# Nanobody design against a Fic family protein from Persicobacter

Target sequence: MRKFTYLSKASLLEIQATSINRFGGLHGIKSPEHEGLIDSVLSHIQNDDYYPDLVSKSTFLYWSLIKNHCFQDGNKRVALASVISFWFGNGVDPDRISDFVRDQGANLTENIAGGKVEREELYQIIAKVLDEPSAMQ

Starting nanobody, numbered sequentially along the chain: DVQLQESGGGLVQAGGSLRLSCAASGSDSKFYVMGWWRQAPGKEREFVARITSSGSPYLADSVKGRFTISIDSAENTLALQMNRLKPEDTAVYYCFAFADKVYWGQGTQVTVSS

The predicted pose of the binder on its target:
Amino acid sequence: MRKFTYLSKASLLEIQATSINRFGGLHGIKSPEHEGLIDSVLSHIQNDDYYPDLVSKSTFLYWSLIKNHCFQDGNKRVALASVISFWFGNGVDPDRISDFVRDQGANLTENIAGGKVEREELYQIIAKVLDEPSAMQ
Amino acid sequence: DVQLQESGGGLVQAGGSLRLSCAASGSDSKFYVMGWWRQAPGKEREFVARITSSGSPYLADSVKGRFTISIDSAENTLALQMNRLKPEDTAVYYCFAFADKVYWGQGTQVTVSS
């Protein structure tokens, strides 16, 4: 039976604070409505009927954090750091994570935000990153 | 450039304890995530624990309740306290940190004898 480790809202806020401390900007979530969107994303990825594997969960998480733009500042950096943290917590090969950050990372995030990468294309990119013969959790 | 240095590995009998340390040099910038992975002979790398810059920990189910992860802010070092060690905890333990990229240490051997 596959178990997954999930990020909390507290983890996302900590990631946002780290981004602000490194790069400047305003702390926090834009509004109660945006906080509700964060709660919704974090709840939805736990539903295995709709998001049965790490690829689908990661795609929805990363996509939604970029598109929903829920934080005052650092939204793109938070989205990237959050999906990476999710992967580390779920036993993704650290060499694959390192290659992804080096080769794609911020550029992919920008392209998603700018509409140059569609959600299905993102799914395929993440599937390639996470294509492991056996993932241990 | 950041360099990670592990220490504290060794040989210990089952039921014993060890404390691993990982020192980061070359930058005093905070990391989004630091943590530990391990690799036993002939097996794939396994997640052990990670901690966020503000001290929010997360541990794998296999070590939860036995291992504690922490950051020593005075020394800017990551620590892993390993209690009630079992032979299946035998592995090379690698420190990692994530900021602009993923940094890795060279690993420290932990051997738990029956």

Every structure and every statement about binding here comes from computation, with no experimental measurement behind it.

## CDR1 and its neighbouring loops

Step 1 combines F31V, Y32F and F96G in the nanobody, and computed binding goes down. In the starting design, Y32 lies against target I15, T18, S19, R22 and A81, F96 rests on target F88, and F31 only grazes target T18. The variant cannot be placed reliably, so its contacts are unknown. Glycine removes a whole ring from beside F88, a plausible cost, but the mutations cannot be judged separately.

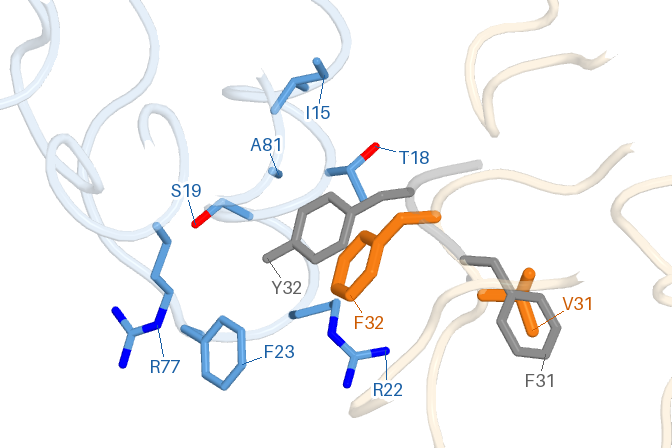
Y32F and F31V, with the variant laid onto the parent's pose, showing old side chains in gray, new ones in orange and target residues, including I15, T18 and R22, in blue. Only one of the repeated predictions is pictured each time, with dashes for its possible hydrogen bonds; the text goes by what most predictions agree on, which may be fewer bonds.

Step 2, with S29D, Y32M and S56T, scores level with the parent, which is still the starting design. D29 forms a salt bridge with target R22, and T56 a hydrogen bond with target E14, where each serine had made only marginal contact. Binder D100 also pairs with R22. M32 keeps just T18 and S19 from the tyrosine's target patch. Gains and losses may cancel, and the set is not kept.

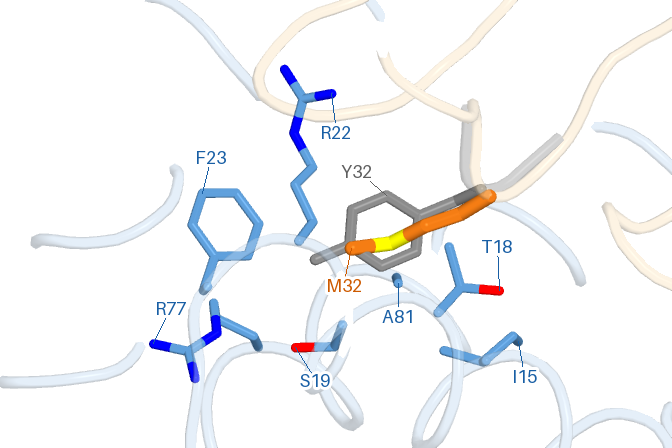
Y32M beside target I15, T18, S19, R22 and A81.

In step 3, Y32L alone leaves computed binding essentially unchanged. Leucine retains target T18, S19 and A81 but gives up I15 and R22, while binder S53 settles against T18. A moderately sized hydrophobic side chain apparently does enough here without an aromatic ring. The parent keeps Y32.

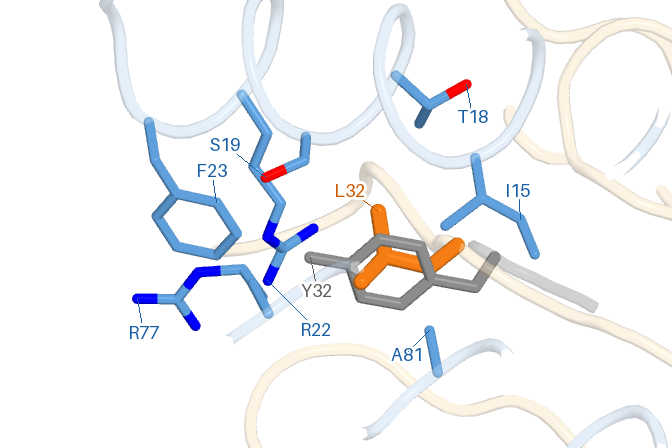
Y32L with target I15, T18, S19, R22 and A81.

## CDR2 and CDR3

Step 4 brings together S54G, S56G and V102H, which are predicted to diminish binding. In the parent, S54 hydrogen-bonds to target E14, S56 hardly reaches that residue, and V102 sits against target F88 and S98. The variant has no dependable binding geometry. A polar histidine may suit the surface of F88 less well than valine, though this step cannot separate that from the effect of the glycines.

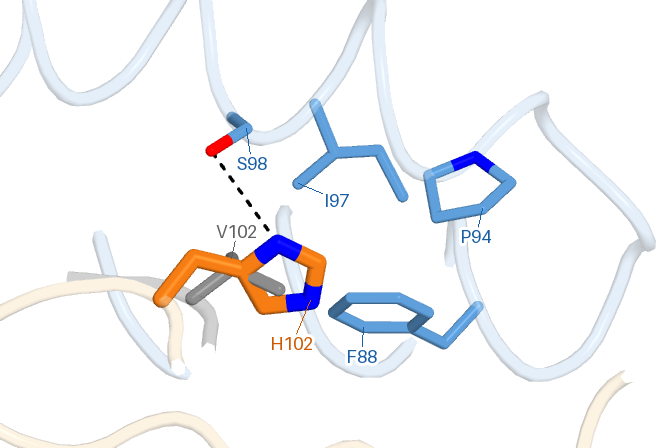
V102H near target F88, P94, I97 and S98.

A99D, in step 5, makes no appreciable difference to predicted binding. Alanine only brushes target R22, whereas the aspartate lies against it and forms a salt bridge and a backbone hydrogen bond. The charges are complementary, but pairing them may return little more than it costs to strip away their water. The mutation is left behind.

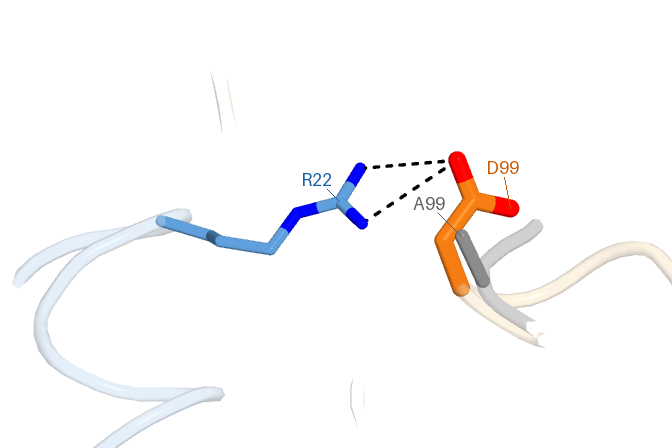
A99D next to target R22.

Step 6 tries S53K, and computed binding holds steady. The serine's hydrogen bond to target T18 gives way to lysine lying along target E14, without a salt bridge. Elsewhere, binder K30, W37 and R50 pick up contacts with target R22, D93 and G89, respectively. The T18 bond seems replaceable, but the exchange brings no advantage and S53 stays.

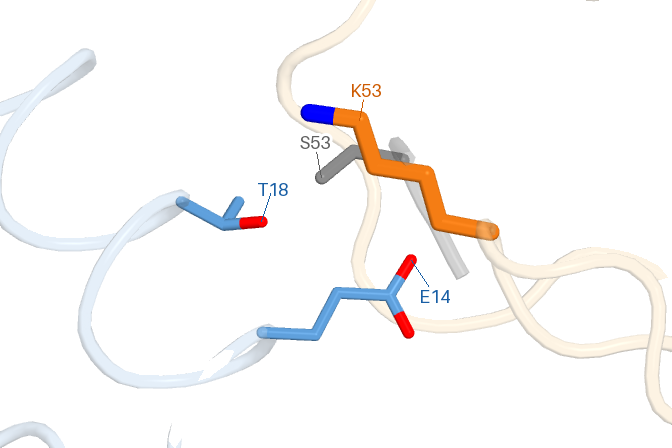
S53K with target E14 and T18.

With F98I in step 7, the design scores below the parent. Binder F98 covers a hydrophobic patch formed by target A81, I84 and V101, and the isoleucine variant finds no reliable pose. Since this is a single mutation, hydrophobicity alone is evidently insufficient. The shorter, branched side chain probably cannot span the patch as a flat ring does.

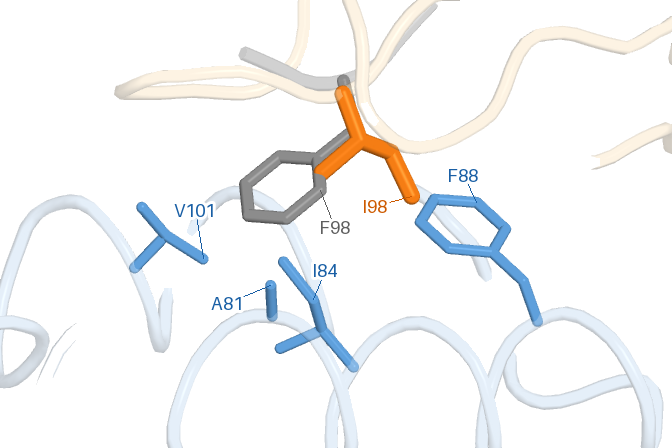
F98I among target A81, I84, F88 and V101.

Step 8 makes Y32N, S53T and S54R, and computed binding goes down. These replace the tyrosine's broad contact around target I15 and A81, and the serines that hydrogen-bond to target T18 and E14. The modelled complex is too uncertain to show what takes their place. Asparagine may be too small and polar for a position that accepts leucine, or arginine too bulky beside E14, but neither is tested alone.

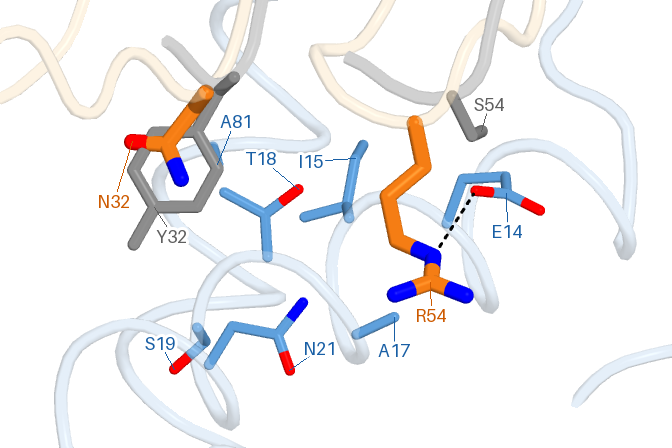
Y32N and S54R near target E14, I15, T18, S19 and A81.

## Around target S85 and E14

Step 9 introduces V33M, which is predicted to boost binding. Valine scarcely reaches target S85, while the longer, flexible methionine lies against both S85 and F88. Binder K30 also gains contact with target N21, and binder Y58 with target G89. Filling spare room at the interface is a likely explanation. The M33 design becomes the parent.

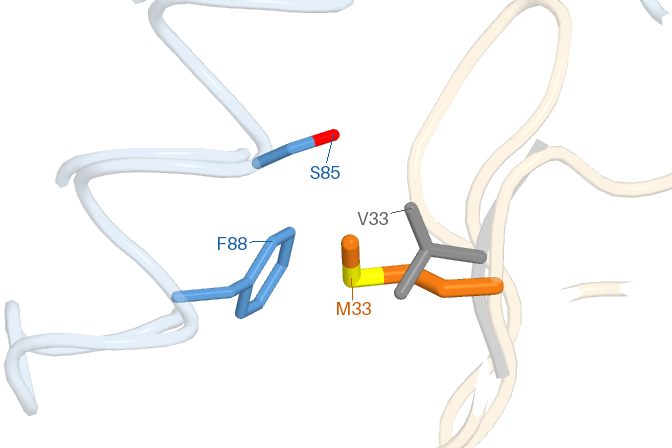
V33M beside target S85 and F88.

In step 10, S54G sends computed binding sharply up. Glycine gives up the serine's hydrogen bond and close contact with target E14, and binder M33 slips away from target F88. In return, binder Y32 gains contact with target R22, and binder F47 with target F88 and G89. Glycine's backbone freedom may let CDR2 turn more comfortably and the whole nanobody seat better. G54 is carried forward. The same mutation was part of step 4, which suggests that its companions there, or the absence of M33, accounted for that loss.

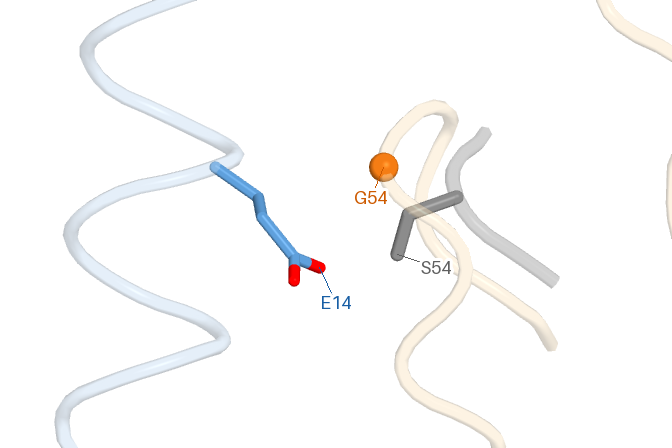
S54G next to target E14.

Step 11, combining F31S, S56F and D100Y, scores far below the parent. In this parent, S56 hydrogen-bonds to target E14 through both its backbone and its side chain. F31 is only loosely near target T18, as is D100 near target R22 and V101. No trustworthy pose emerges for the variant. Phenylalanine cannot supply the serine's hydroxyl, making S56F a reasonable suspect, although the other mutations may contribute.

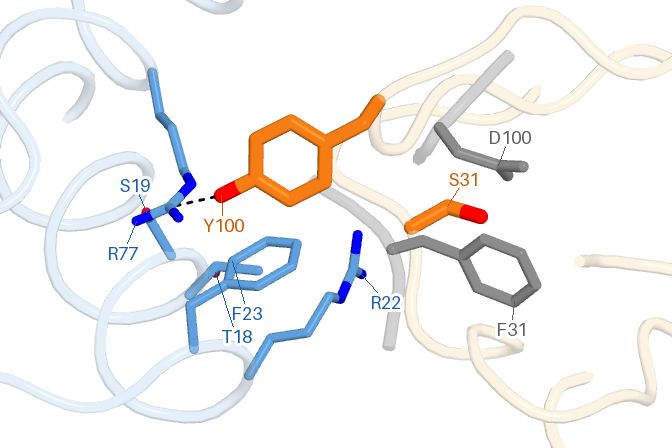
D100Y and F31S near target T18, S19, R22, F23 and R77.

S56T follows in step 12, with computed binding about the same. Threonine preserves both the backbone and side-chain hydrogen bonds to target E14. The hydroxyl is still available to the carboxylate, and the added methyl appears to be tolerated without helping. The parent retains serine.

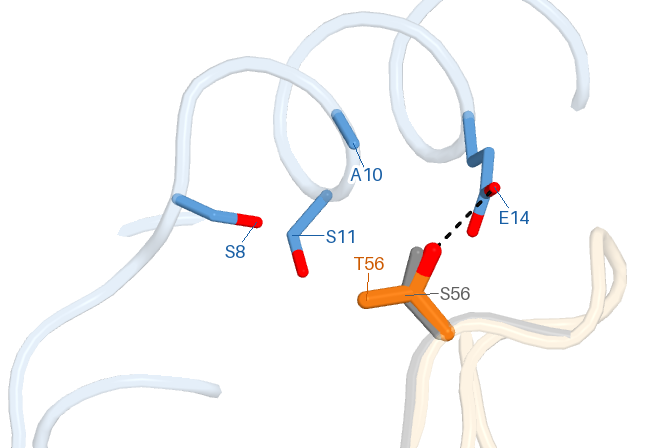
S56T with target S8, A10, S11 and E14.

With Y58Q in step 13, computed binding goes up. Tyrosine hydrogen-bonds to target T5 and lies against both T5 and G89, whereas glutamine keeps only a packing contact with T5. The contacts do not explain the gain, though a slimmer side chain might fit more easily between these target loop and helix positions. Q58 joins the parent.

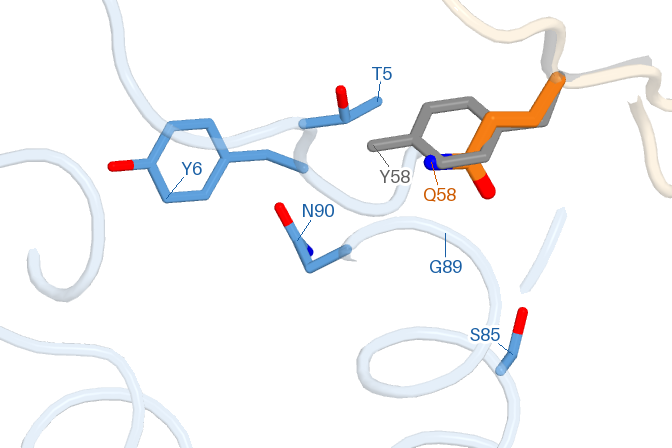
Y58Q near target T5, Y6, S85, G89 and N90.

Step 14 tests S56L, which is predicted to diminish binding greatly. Leucine touches target A10 and E14 but loses the hydrogen bonds that serine made to E14. Binder G54 gains a backbone bond to that glutamate, and binder T52 loses contact with target S11. Set beside the neutral result for threonine, this suggests that position 56 needs a small hydroxyl-bearing side chain, and that hydrophobic bulk is a poor neighbour for the carboxylate. S56 remains.

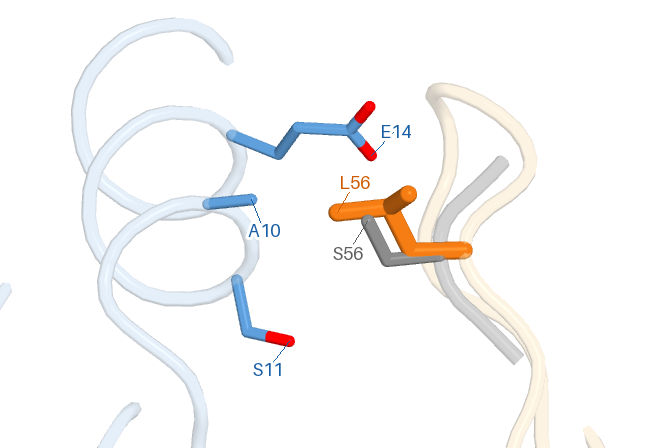
S56L beside target A10, S11 and E14.

## CDR3 and the patch around target I84

Step 15 combines F31P, S53P and V102I, and the variant scores below the parent. I102 adds target I97 to the valine's contacts with target F88 and S98. P31, like the phenylalanine, only skims target T18, while P53 loses the serine's hydrogen bond to it. Binder K30 and T52 also lose their hold on target N21 and S11, respectively. Proline may constrain the loops unfavourably, but no single mutation can be blamed.

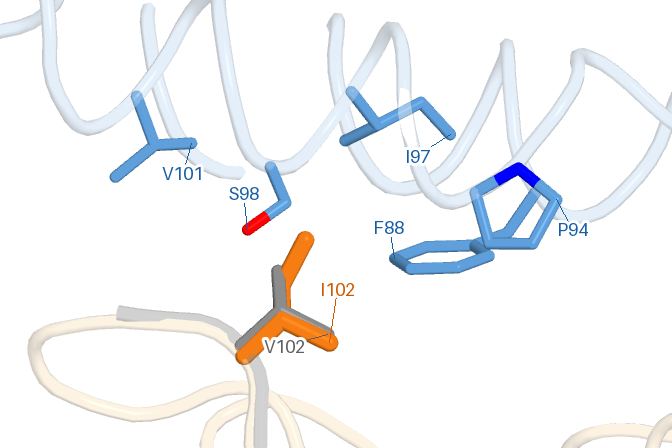
V102I among target F88, P94, I97, S98 and V101.

In step 16, S29F, F31P and F98Y together are predicted to boost binding. Y98 covers target A81, I84 and V101, just as phenylalanine did. F29 has no persistent target contact, where serine had grazed target R22, and P31 remains marginal at target T18. In CDR2, T52 gains contact with target I15 and G55 forms a backbone hydrogen bond to target E14, while S53 loses its bond to T18. A subtle change in seating may be responsible, and the credit belongs to the set. All three mutations enter the parent.

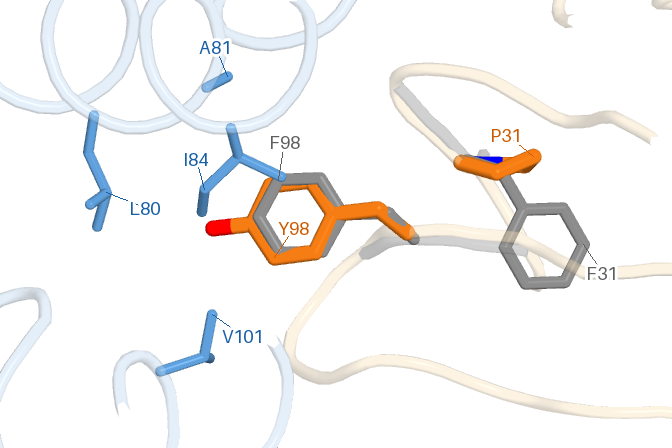
F98Y and F31P, with target L80, A81, I84 and V101.

Step 17 makes Y98M, and computed binding goes down. Methionine reaches only I84 of the target patch, losing A81 and V101. The contacts of binder T52 with target I15 and binder G55 with target E14 also disappear. As with isoleucine, a nonaromatic side chain seems unable to replace the ring, whose breadth may help steady the whole interface. Y98 is retained.

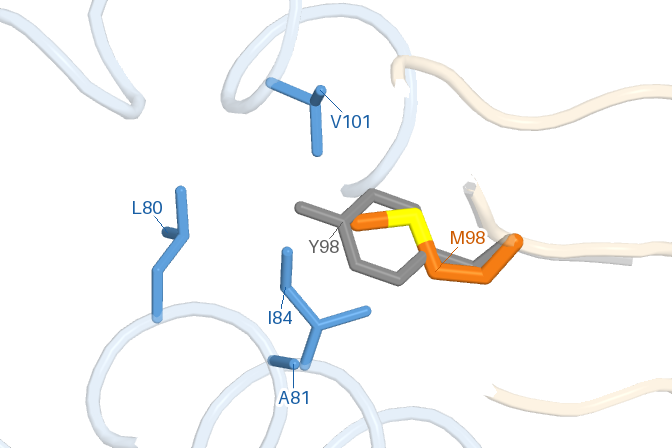
Y98M with target L80, A81, I84 and V101.

Step 18, K101R in the nanobody, leaves predicted binding where it was. Both lysine and arginine make only glancing contact with target V101, and binder T52 loses its contact with target I15. Exchanging one long positive side chain for another at the periphery offers the target little that is new, and K101 stays.

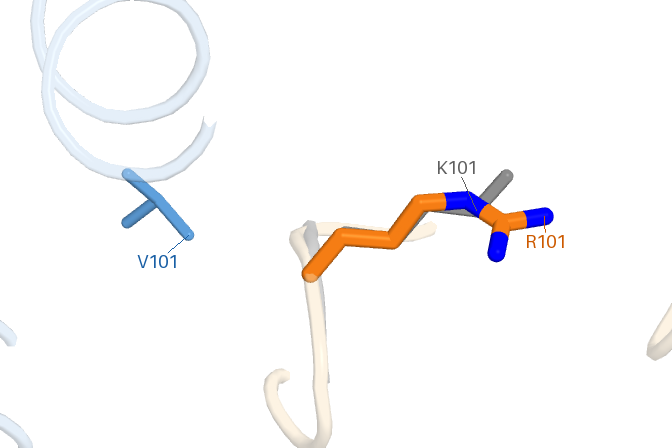
Binder K101R near target V101.

## What the target wants from a binder

The best design is the one from step 16, which carries S29F, F31P, V33M, S54G, Y58Q and F98Y. Its computed binding is far above that of the starting nanobody, and its interface is modelled with confidence.

Its sequence: DVQLQESGGGLVQAGGSLRLSCAASGSDFKPYMMGWWRQAPGKEREFVARITSGGSPQLADSVKGRFTISIDSAENTLALQMNRLKPEDTAVYYCFAYADKVYWGQGTQVTVSS

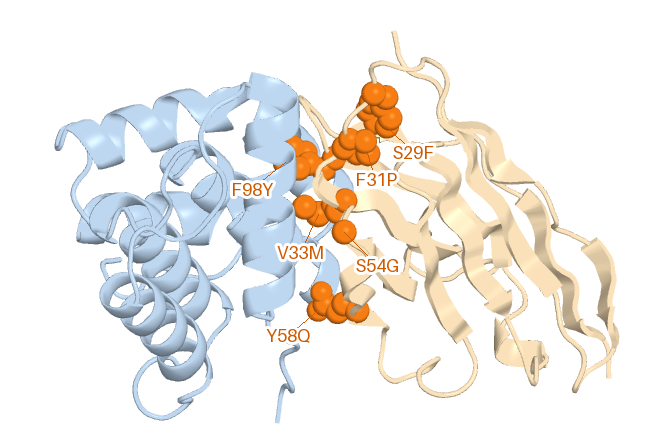
The whole final complex, with the target in pale blue, the binder in pale orange and side chains that differ from the start as orange spheres.

The predictions favor an aromatic ring at binder position 98, spanning target A81, I84 and V101. Target F88 and its surroundings are covered by binder W37, F47, F96 and V102, with W104 against target P94 and R45 forming salt bridges to target D93 and D95. Most of these were never varied, so their importance is inferred from the structure. Methionine is preferred to valine at binder position 33, beside target S85, and position 32 accepts tyrosine or leucine against the helix carrying target T18 and S19.

At target E14, the predictions favor hydrogen-bond donors from binder T52, the G55 backbone, and serine or threonine at position 56. Glycine is favored at binder position 54 despite its minimal contact, and glutamine over tyrosine at position 58.

The changes to avoid are aliphatic replacements for the ring at binder position 98 and hydrophobic bulk at position 56. Extra salt bridges to target R22 bring no predicted gain in the designs tried, and added contacts count for less than how well the loops appear to fit as a whole.